# Worked Example: Fitting an Antibody Fv to Chorismate Mutase

The target is chorismate mutase from a Spirochaetales bacterium.

Target sequence: MESRVVAIRGAIQIAEDSCTAIGEATGRLFHAICMANTLLEEEMISIMFSLTPDLKSMNPATALRRNYPSIMVPLFCTQEAVIEGMLPRTIRVIIHCYSTREEIKHIYLDGAATLRRDLENNYS

Starting antibody, heavy and light variable domains: VH: QVHLVQSGAEVKEPGSSVTVSCKASGGSLDTSFVSWVRQAPGQGLEWMGGIIPIFGTATSAQRFQGRVTFTADESTTTVYMDLSSLRSDDTAVYYCARIEVEIQGNYPFGLSDSLESWGQGTLVTVSS VL: EIVMTQSPATLSLSSGERATLSCRASRSLIFALAWYQQKPGQAPRLLIYDISKRATGFSARFAGSGSGTEFTLTISSLQSEDSAIYYCQQLYLRRPSTFGQGTKVEIK

Here is the predicted structure of the unmutated complex.
């Protein structure tokens, strides 16, 4: 099976706008994505974060680089558009990577689990 | 605390097969990552493969693909390793080990805090 | 297959000294690095997972660190009960895993 470029999405909702909360949540989200998709650093092309506007205390890309100082994957962060009804206090991420034809696992943690209902599928 | 008890030692002829069982007491292995690891006399550890019983699918090391199978019983309290086409260099102690995993939907995404245990090991001797 | 290479093969130190064990991966890892301790005649025990998280039952003298392809286990003040063989393992849950060949730590 030839390698192809895929995009892996993730999100996590946090309780408060603080450096500690953003740092811990970013770490949890990235860890879960990497473990569920068995990612090696060399397979990643880019990591792009977004924050809802009510999160201002810390840049998730900075938090990630602090936790993994030797990471070489390009990091980006942007602010989400303000849309009525949007889920508040949410960090989102998209990781572009090379992958074979394995199933891609999108990760939605804590309050963000309401964003994707298909996470309840069973493999076995 | 989940304890793992393995089946007893076996002596096998070359070309035959062996099944080693690993039984949990004090809980099920549903949401455990169960690894099989062997150690030849005087040698290091060799990972053979693993299974998460709730999913029923397994991963094996490339060198064993085609001759190793990992399964779990319906209650997921016992997991099995079946190794076929035995050779003398398969003589080793075979361990099962578990670590609890975090699951979302139908996939694992992390390890649970250090809930780890090993079976006592099963010596499999393949006669020359 | 990801190859894990440990050094040194044997580390002989006096009680109270600092032990530094190295593990190198053939591909860059993010989290998926564990360390195990094995004493003679016993099954291995998980010591460190996710590079630096210490397993229950091990003292703070044990610390894991590293990133990319280079990882280290440090024992800050070597005790007689630390005499064992230590293995690193790259450990993803849905990708084939591998162990390093081990480092034997012994007390002079």
């Amino acid at each position: 099976m030839e390698s192809r470029v895929v995009a892996i999405r993730g999100a996590i909702q946090i309780a408060e706008d603080s450096c500690t909360a953003i740092g811990e949540a970013t770490g949890r989200l990235f860890h879960a994505i990497c473990m569920a998709n068995t990612l090696l650093e060399e397979e990643m092309i880019s990591i792009m974060f977004s924050l809802t506007p009510d999160l201002k205390s810390m840049n998730p890309a900075t938090a990630l680089r602090r936790n993994y100082p030797s990471i070489m994957v390009p990091l980006f962060c942007t602010q989400e558009a303000v849309i009525e009804g949007m889920l508040p206090r949410t960090i989102r991420v998209i990781i572009h990577c090379y992958s074979t034809r394995e199933e891609i696992k999108h990760i939605y943690l804590d309050g963000a689990a309401t964003l994707r209902r298909d996470l309840e599928n069973n493999y076995s | 605390q989940v304890h793992l008890v393995q089946s007893g030692a076996e002596v096998k002829e070359p070309g035959s097969s062996v099944t080693v069982s690993c039984k949990a007491s004090g809980g099920s292995l549903d949401t455990s990552f169960v690894s099989w690891v062997r150690q030849a006399p005087g040698q290091g550890l060799e990972w053979m493969g693993g299974i998460i019983p709730i999913f029923g699918t397994a991963t094996s090391a490339q060198r064993f693909q085609g001759r190793v199978t990992f399964t779990a019983d319906e209650s997921t309290t016992t997991v099995y390793m079946d190794l076929s086409s035995l050779r003398s260099d398969d003589t080793a102690v075979y361990y099962c080990a578990r670590i609890e995993v975090e699951i979302q939907g139908n996939y694992p995404f992390g390890l649970s805090d250090s809930l780890e245990s090993w079976g006592q090991g099963t010596l499999v001797t393949v006669s020359s | 297959e990801i190859v894990m290479t440990q050094s040194p093969a044997t580390l002989s130190l006096s009680s109270g000294e600092r032990a530094t064990l190295s593990c190198r991966a053939s591909r860059s890892l993010i989290f998926a690095l564990a360390w195990y301790q094995q004493k003679p005649g016993q099954a291995p025990r998980l010591l460190i997972y996710d590079i630096s998280k210490r397993a229950t039952g091990f003292s703070a003298r044990f610390a894991g660190s590293g990133s990319g392809t280079e990882f280290t286990l440090t024992i800050s003040s070597l005790q007689s009960e630390d005499s064992a063989i230590y293995y690193c393992q790259q450990l993803y849950l849905r990708r084939p895993s591998t162990f390093g060949q081990g480092t034997k730590v012994e007390i002079k």

Nothing here was tested in the laboratory: the structures, and every effect on binding, are a model's predictions. Residues are numbered sequentially along each chain.

1. The first variant carries two heavy-chain swaps, I54V in CDR-H2 and P108T in CDR-H3. In the starting design, the baseline here, heavy Ile54 has no steady contact with the target, and heavy Pro108 only grazes Met35 and Ala36 on the target's helices. Predicted verdict for the I54V and P108T variant: an equivalent binder. The baseline stays as it was. Val54 still reaches nothing, and Thr108 just touches target Ala36. Elsewhere, light Arg95 gains a hydrogen bond to target Thr38, while heavy Tyr107 loses its contact with Ala36. Neither replaced side chain had much contact to lose, which may be why so little changes.

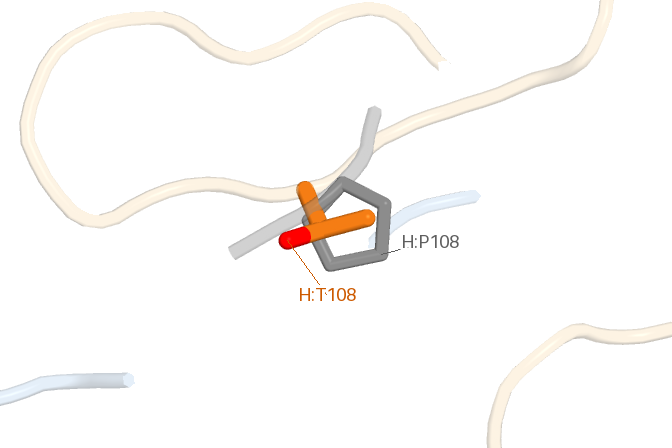
Close-up of heavy P108T, with the old side chain in gray and the new one in orange; target residues would be blue, but none is close enough to be drawn. Only one of the repeated predictions is pictured each time, with dashes for its possible hydrogen bonds; the description keeps to bonds found in a majority of the models.

2. Next come two light-chain swaps, F31T in CDR-L1 and D50E in CDR-L2. Light Phe31 lies against target Phe30, His31, Cys34 and Tyr68, while light Asp50 contacts His31 and hydrogen-bonds to it. In the model, the F31T and D50E variant looks like neither a better nor a worse binder than the baseline, which is kept. Thr31 holds on to His31 and Tyr68 but loses Phe30 and Cys34. Glu50 keeps both the contact and the hydrogen bond to His31, as a residue with the same acidic group plausibly can. Nearby, light Ile30 gains Tyr68, light Leu93 gains Met35 and light Arg94 gains Thr38, which may offset the lost aromatic ring.

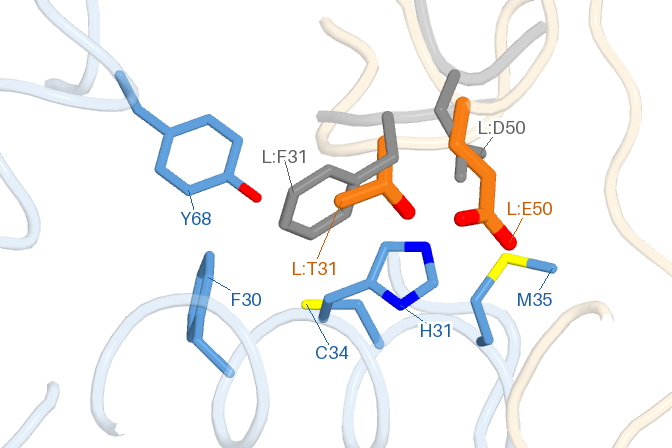
Close-up of light F31T and D50E, with target residues Phe30, His31, Cys34, Met35 and Tyr68.

3. This variant combines R27W and L29V, both in light CDR-L1. Light Arg27 forms a salt bridge with target Glu42, and light Leu29 lightly touches target Leu40. Relative to the baseline, R27W and L29V are predicted to weaken the association with the target, and by a large margin. Neither swap is kept. The model cannot place Trp27 or Val29 reliably against the target, so there are no new contacts to interpret. Tryptophan is uncharged and cannot replace the salt bridge to Glu42, a likely part of the loss, though the two swaps were not separated.

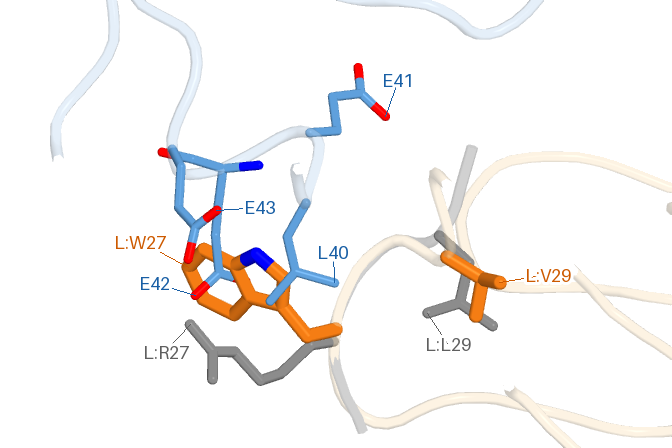
Close-up of light R27W and L29V, laid onto the earlier design's pose, with target residues Leu40, Glu41, Glu42 and Glu43.

4. Here heavy F55W, in CDR-H2, is paired with light I30L, in CDR-L1. Heavy Phe55 has no steady contact with the target; light Ile30 lies against target Phe30, Glu41 and Met44. With F55W and I30L, the overall complex is predicted to be just as tightly bound, and the baseline is unchanged. Trp55 also reaches nothing. Leu30 keeps Phe30 and Glu41 but exchanges Met44 for Tyr68. Around it, light Phe31 trades Phe30 for Met35, light Leu93 gains Met35 and light Arg94 gains Thr38, while heavy Tyr107 loses Ala36 and its hydrogen bond to the backbone of His106. Leucine and isoleucine are similar in size and equally nonpolar, which fits a level result.

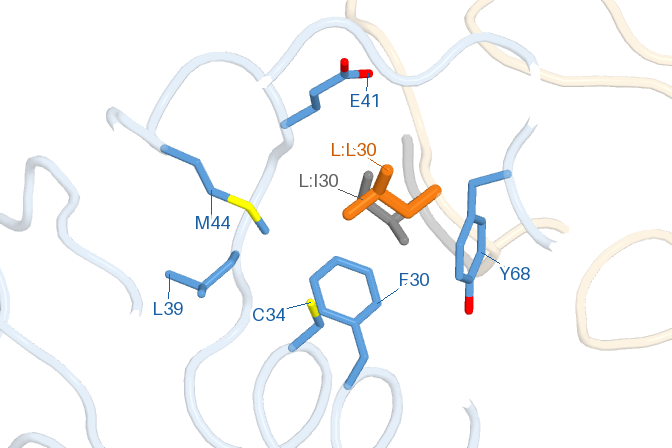
Close-up of light I30L, with target residues Phe30, Cys34, Leu39, Glu41, Met44 and Tyr68.

5. The swaps are now heavy Y107E, in CDR-H3, and light Y92M, in CDR-L3. Heavy Tyr107 touches target Ala36, Lys105 and Ile107 and hydrogen-bonds to the backbone of His106. Light Tyr92 lies over Met35, Thr38, Leu39 and Leu40 and hydrogen-bonds to the backbone of Leu39. Predicted verdict for the Y107E and Y92M variant: an equivalent binder, so the baseline stands. Glu107 forms a salt bridge with target Lys105 but sits near the like charge of Glu103. Met92 keeps only Thr38 and Leu40, and light Arg94 gains Thr38. The new charge pairing may make up for some of the lost contacts.

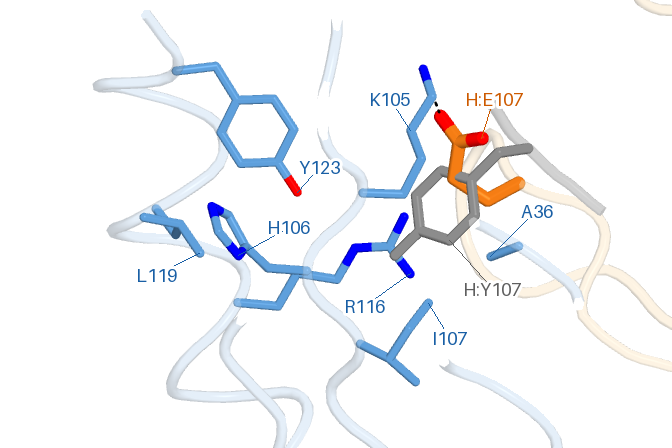
Close-up of heavy Y107E, with target residues Ala36, Lys105, His106, Ile107, Arg116, Leu119 and Tyr123.

6. Light I30L returns, this time with light Y92L. In the baseline, Ile30 contacts target Phe30, Glu41 and Met44, and Tyr92 has the contacts and hydrogen bond just described. The I30L and Y92L variant looks, by prediction, like a better binder than the baseline. Both swaps are carried forward. Leu30 again touches Phe30, Glu41 and Tyr68. Leu92 keeps Met35, Thr38 and Leu39, giving up Leu40 and the hydrogen bond. Heavy Pro108 gains a backbone-to-backbone hydrogen bond with Ala36, and light Phe31 and Leu93 both reach Met35; light Ile2 loses Leu40, Phe31 loses Phe30, and heavy Tyr107 loses its bond to the His106 backbone. A compact nonpolar residue at 92 may suit this largely nonpolar patch, but no variant tests Y92L alone.

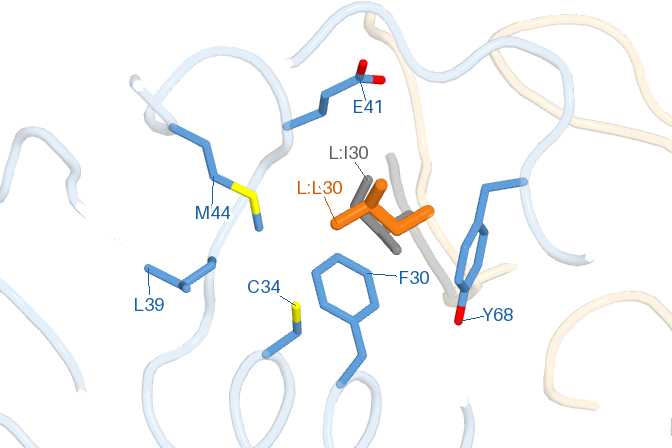
Close-up of light I30L, with target residues Phe30, Cys34, Leu39, Glu41, Met44 and Tyr68.

7. Two more light-chain positions change together: F31Y in CDR-L1 and R95V in CDR-L3. Phe31 now lies against target His31, Cys34, Met35 and Tyr68. Arg95 touches Thr38 and Leu40, hydrogen-bonds to the backbone of Thr38 and forms a salt bridge with Glu43. Relative to the baseline, F31Y and R95V are predicted to weaken the association with the target severely, and both are dropped. Neither new side chain can be placed with confidence. Valine has no charge to offer Glu43, which probably hurts; what the added hydroxyl of Tyr31 does cannot be told from this pair.

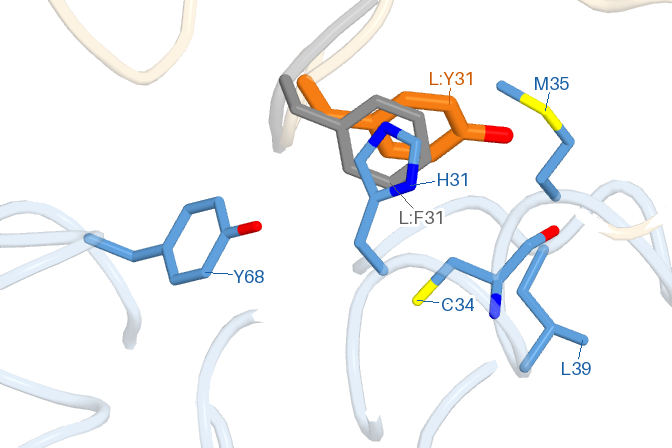
Close-up of light F31Y, with target residues His31, Cys34, Met35, Leu39 and Tyr68.

8. A single swap follows, heavy Y107M in CDR-H3. In the current baseline, Tyr107 contacts only target Lys105. With Y107M, the overall complex is predicted to be just as tightly bound, and Tyr107 is retained. Met107 touches Ala36, Lys105 and Ile107, a wider set than before. Against that, heavy Phe109 loses target Leu109, and light Asp50 loses its packing against His31. These gains and losses may roughly cancel.

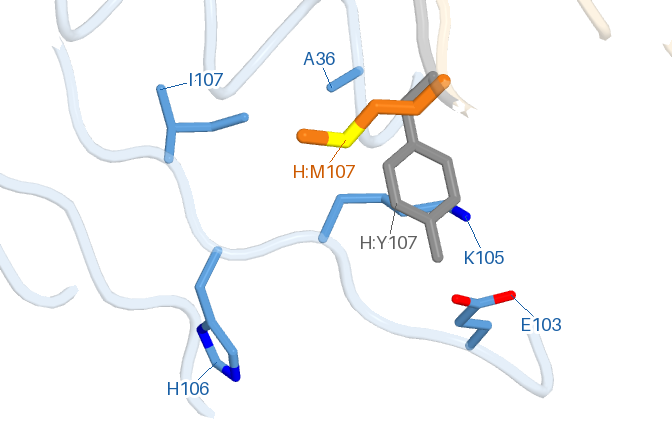
Close-up of heavy Y107M, with target residues Ala36, Glu103, Lys105, His106 and Ile107.

9. The next pair is heavy T57S, in CDR-H2, and heavy I99L, in CDR-H3. Neither Thr57 nor Ile99 has a steady contact with the target. Predicted verdict for the T57S and I99L variant: an improved binder. Both swaps join the baseline. Ser57 and Leu99 do not reach the target either. The recorded changes are at heavy Phe109, whose backbone gains a hydrogen bond to target His31 while its side chain loses Leu109. The contacts do not really explain the gain, and nothing shows which swap matters.

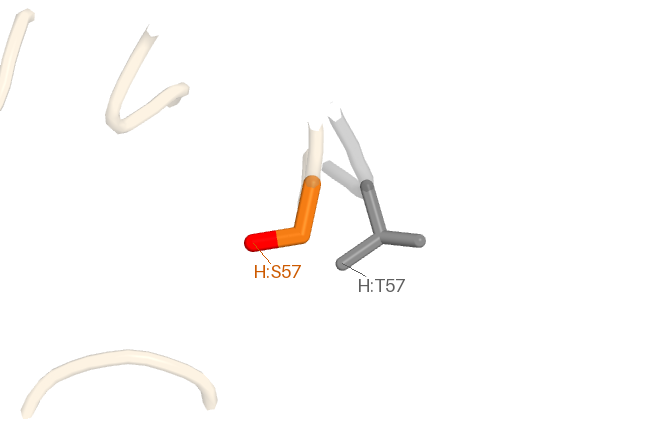
Close-up of heavy T57S, with no target residue close enough to be drawn.

10. Heavy P108V, in CDR-H3, is joined by light L92Y, which restores the starting residue in CDR-L3. Pro108 shares a backbone-to-backbone hydrogen bond with target Ala36; Leu92 lies against Met35, Thr38 and Leu39. The P108V and L92Y variant looks, in the model, like a worse binder than the baseline, which is retained. Val108 keeps the backbone bond, but Tyr92 touches only Leu40, and heavy Phe109 loses its backbone hydrogen bond to His31. The bulkier, more polar tyrosine may fit this patch less well, though P108V could share the blame.

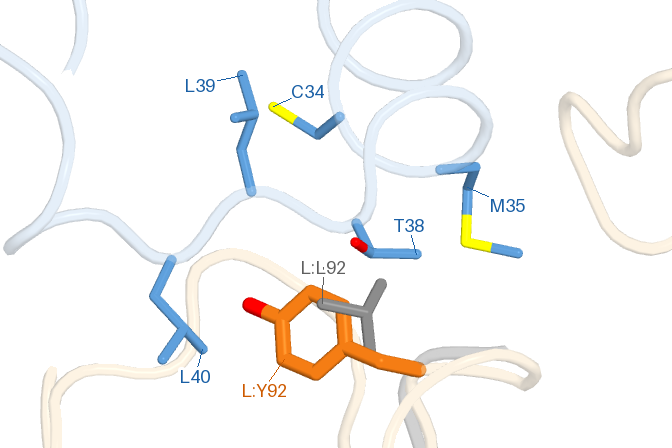
Close-up of light L92Y, with target residues Cys34, Met35, Thr38, Leu39 and Leu40.

11. Heavy F109I, in CDR-H3, is tried alone. Phe109 sits against target Ala32, and its backbone hydrogen-bonds to His31. Relative to the baseline, F109I is predicted to strengthen the association with the target, and it is carried forward. Ile109 keeps both interactions, while heavy Gln104 regains a hydrogen bond to the backbone of target Tyr108. Because the swap is alone, the gain belongs to it. The contacts at 109 itself do not change, so they explain little; a smaller nonpolar side chain may simply fit better beside an alanine.

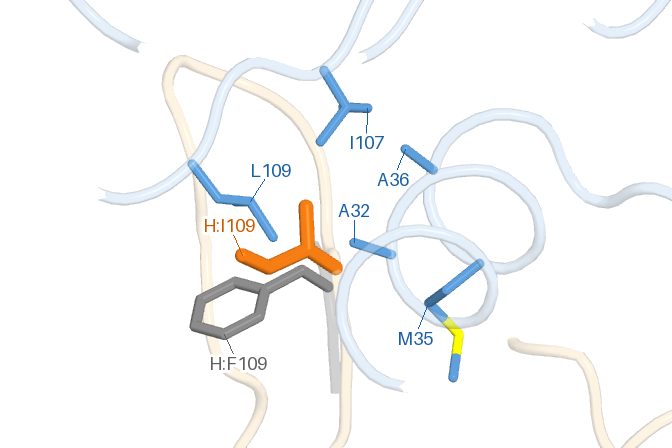
Close-up of heavy F109I, with target residues Ala32, Met35, Ala36, Ile107 and Leu109.

12. Two glutamines enter the light chain: A32Q in CDR-L1 and D50Q in CDR-L2. Ala32 has no steady contact with the target, whereas Asp50 contacts His31 and hydrogen-bonds to it. With A32Q and D50Q, the overall complex is predicted to be more loosely bound, and neither swap is kept. Gln32 merely brushes target Leu40, and Gln50 merely brushes His31, with no hydrogen bond. Losing the acidic group opposite a histidine is a plausible cause, though A32Q may contribute.

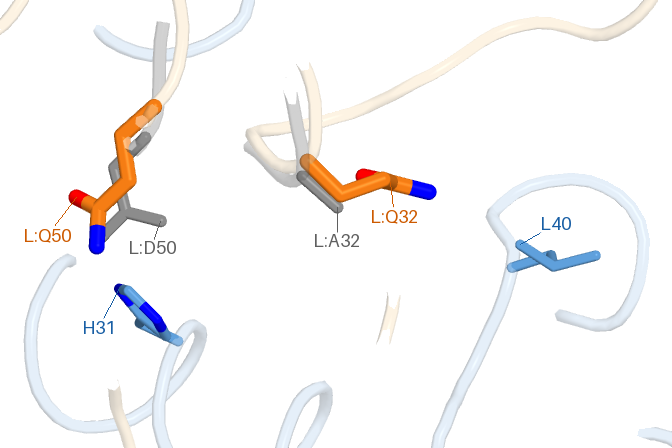
Close-up of light D50Q and A32Q, with target residues His31 and Leu40.

13. Heavy Q104S, in CDR-H3, is another single swap. The Gln104 side chain hydrogen-bonds to the backbone of target Tyr108, on a strand. Predicted verdict for the Q104S variant: an equivalent binder, with Gln104 left in place. Ser104 makes no steady contact with the target. Its side chain is shorter, so the lost bond is unsurprising; the level outcome suggests that bond contributes little.

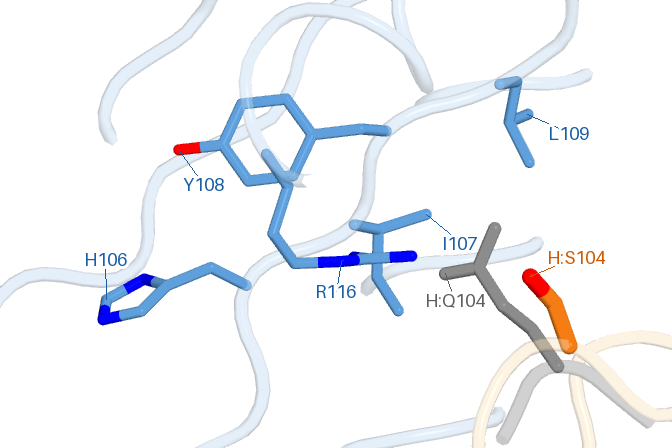
Close-up of heavy Q104S, with target residues His106, Ile107, Tyr108, Leu109 and Arg116.

14. In light CDR-L3, L92F is combined with R95K. Leu92 covers target Met35, Thr38 and Leu39. Arg95 touches Thr38 and Leu40, hydrogen-bonds to the Thr38 backbone and pairs with Glu43, despite the like charge of Arg101 nearby. The L92F and R95K variant looks, by prediction, like a far worse binder than the baseline, which stays. Phe92 touches Thr38 and Leu40 but loses Met35 and Leu39. Lys95 keeps Thr38 and its backbone hydrogen bond, yet loses Leu40 and the salt bridge, with Arg101 still close. Lysine has arginine's charge but not its larger head group, so charge alone may not be enough here; the share due to Phe92 is unknown.

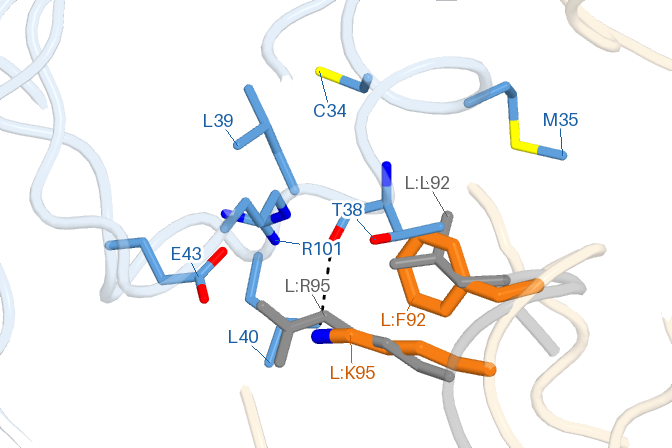
Close-up of light R95K and L92F, with target residues Cys34, Met35, Thr38, Leu39, Leu40, Glu43 and Arg101.

15. This variant pairs heavy I109Y, in CDR-H3, with light R95G, in CDR-L3. Ile109 rests against target Ala32 and makes its backbone hydrogen bond to His31; Arg95 has the contacts listed in the previous paragraph. Relative to the baseline, I109Y and R95G are predicted to weaken the association with the target greatly, and neither is adopted. Tyr109 touches Ala32 and Leu109 but loses the bond to His31. Gly95 scarcely meets Thr38. Heavy Gln104 gains contact with Tyr108, while heavy Pro108 loses its backbone bond with Ala36. Glycine has no side chain with which to replace arginine's interactions, a likely part of the damage.

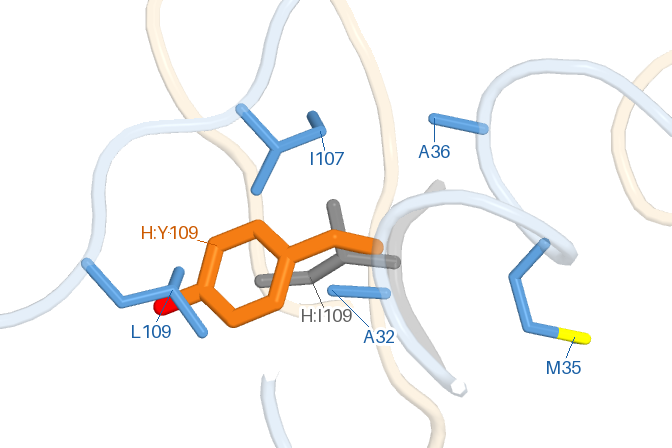
Close-up of heavy I109Y, with target residues Ala32, Met35, Ala36, Ile107 and Leu109.

The best design overall is therefore the baseline set by heavy F109I, which also carries light I30L and Y92L and heavy T57S and I99L. It is predicted to bind far better than the starting antibody, though the model is only moderately confident in its interface.

Final design, heavy and light variable domains: VH: QVHLVQSGAEVKEPGSSVTVSCKASGGSLDTSFVSWVRQAPGQGLEWMGGIIPIFGSATSAQRFQGRVTFTADESTTTVYMDLSSLRSDDTAVYYCARLEVEIQGNYPIGLSDSLESWGQGTLVTVSS VL: EIVMTQSPATLSLSSGERATLSCRASRSLLFALAWYQQKPGQAPRLLIYDISKRATGFSARFAGSGSGTEFTLTISSLQSEDSAIYYCQQLLLRRPSTFGQGTKVEIK

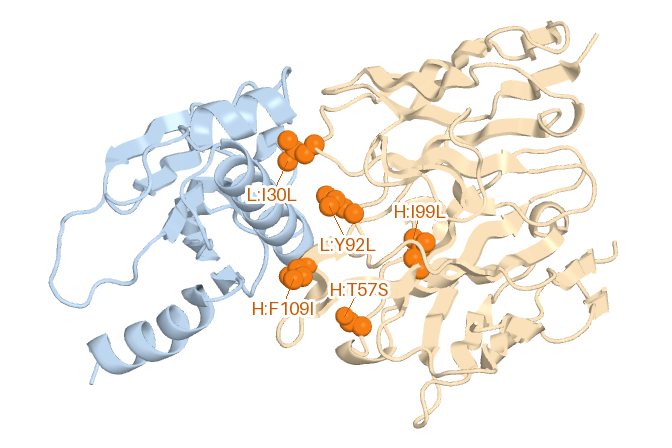
The whole final complex, with the target in pale blue, the binder in pale orange, and the side chains that differ from the start shown as orange spheres.

**What this target wants from a binder**

The predictions favor a light chain that brings positive charge to the target's acidic helix. Arginine at light 95, facing Thr38, Leu40 and Glu43, is the clearest case: valine, lysine and glycine all coincide with large predicted losses, though always beside a second swap. Arginine at light 27, facing Glu42, looks similarly valuable on the evidence of one paired variant.

Between these charges, the target offers a mostly nonpolar surface around Phe30, Cys34, Met35, Leu39 and Tyr68. Leucine at light 92 seems to suit it; tyrosine and phenylalanine there accompany losses once leucine is in place, again in pairs. Leucine at light 30 is well tolerated and part of an improved pair. Light 31 is less settled: threonine is tolerated beside D50E, while tyrosine appears in a poor pair. At light 50, facing His31, an acid is the safer choice, since glutamate keeps the hydrogen bond and glutamine does not.

On the heavy chain, position 109 favors a modest nonpolar residue beside Ala32. Isoleucine improves on phenylalanine by itself, and tyrosine falls within a poor pair. Heavy 107 is permissive, with tyrosine, glutamate and methionine ranking level, and heavy 104 can lose its hydrogen bond without a predicted cost. Heavy 108 interacts mainly through its backbone, and its own preference is unresolved. Heavy 57 and 99 are a reminder that residues without target contacts can still accompany a gain that the contacts do not explain.

Above all, the predictions advise against removing the arginines that face the acidic helix, giving up the acid opposite His31, or placing bulky aromatic residues at light 92.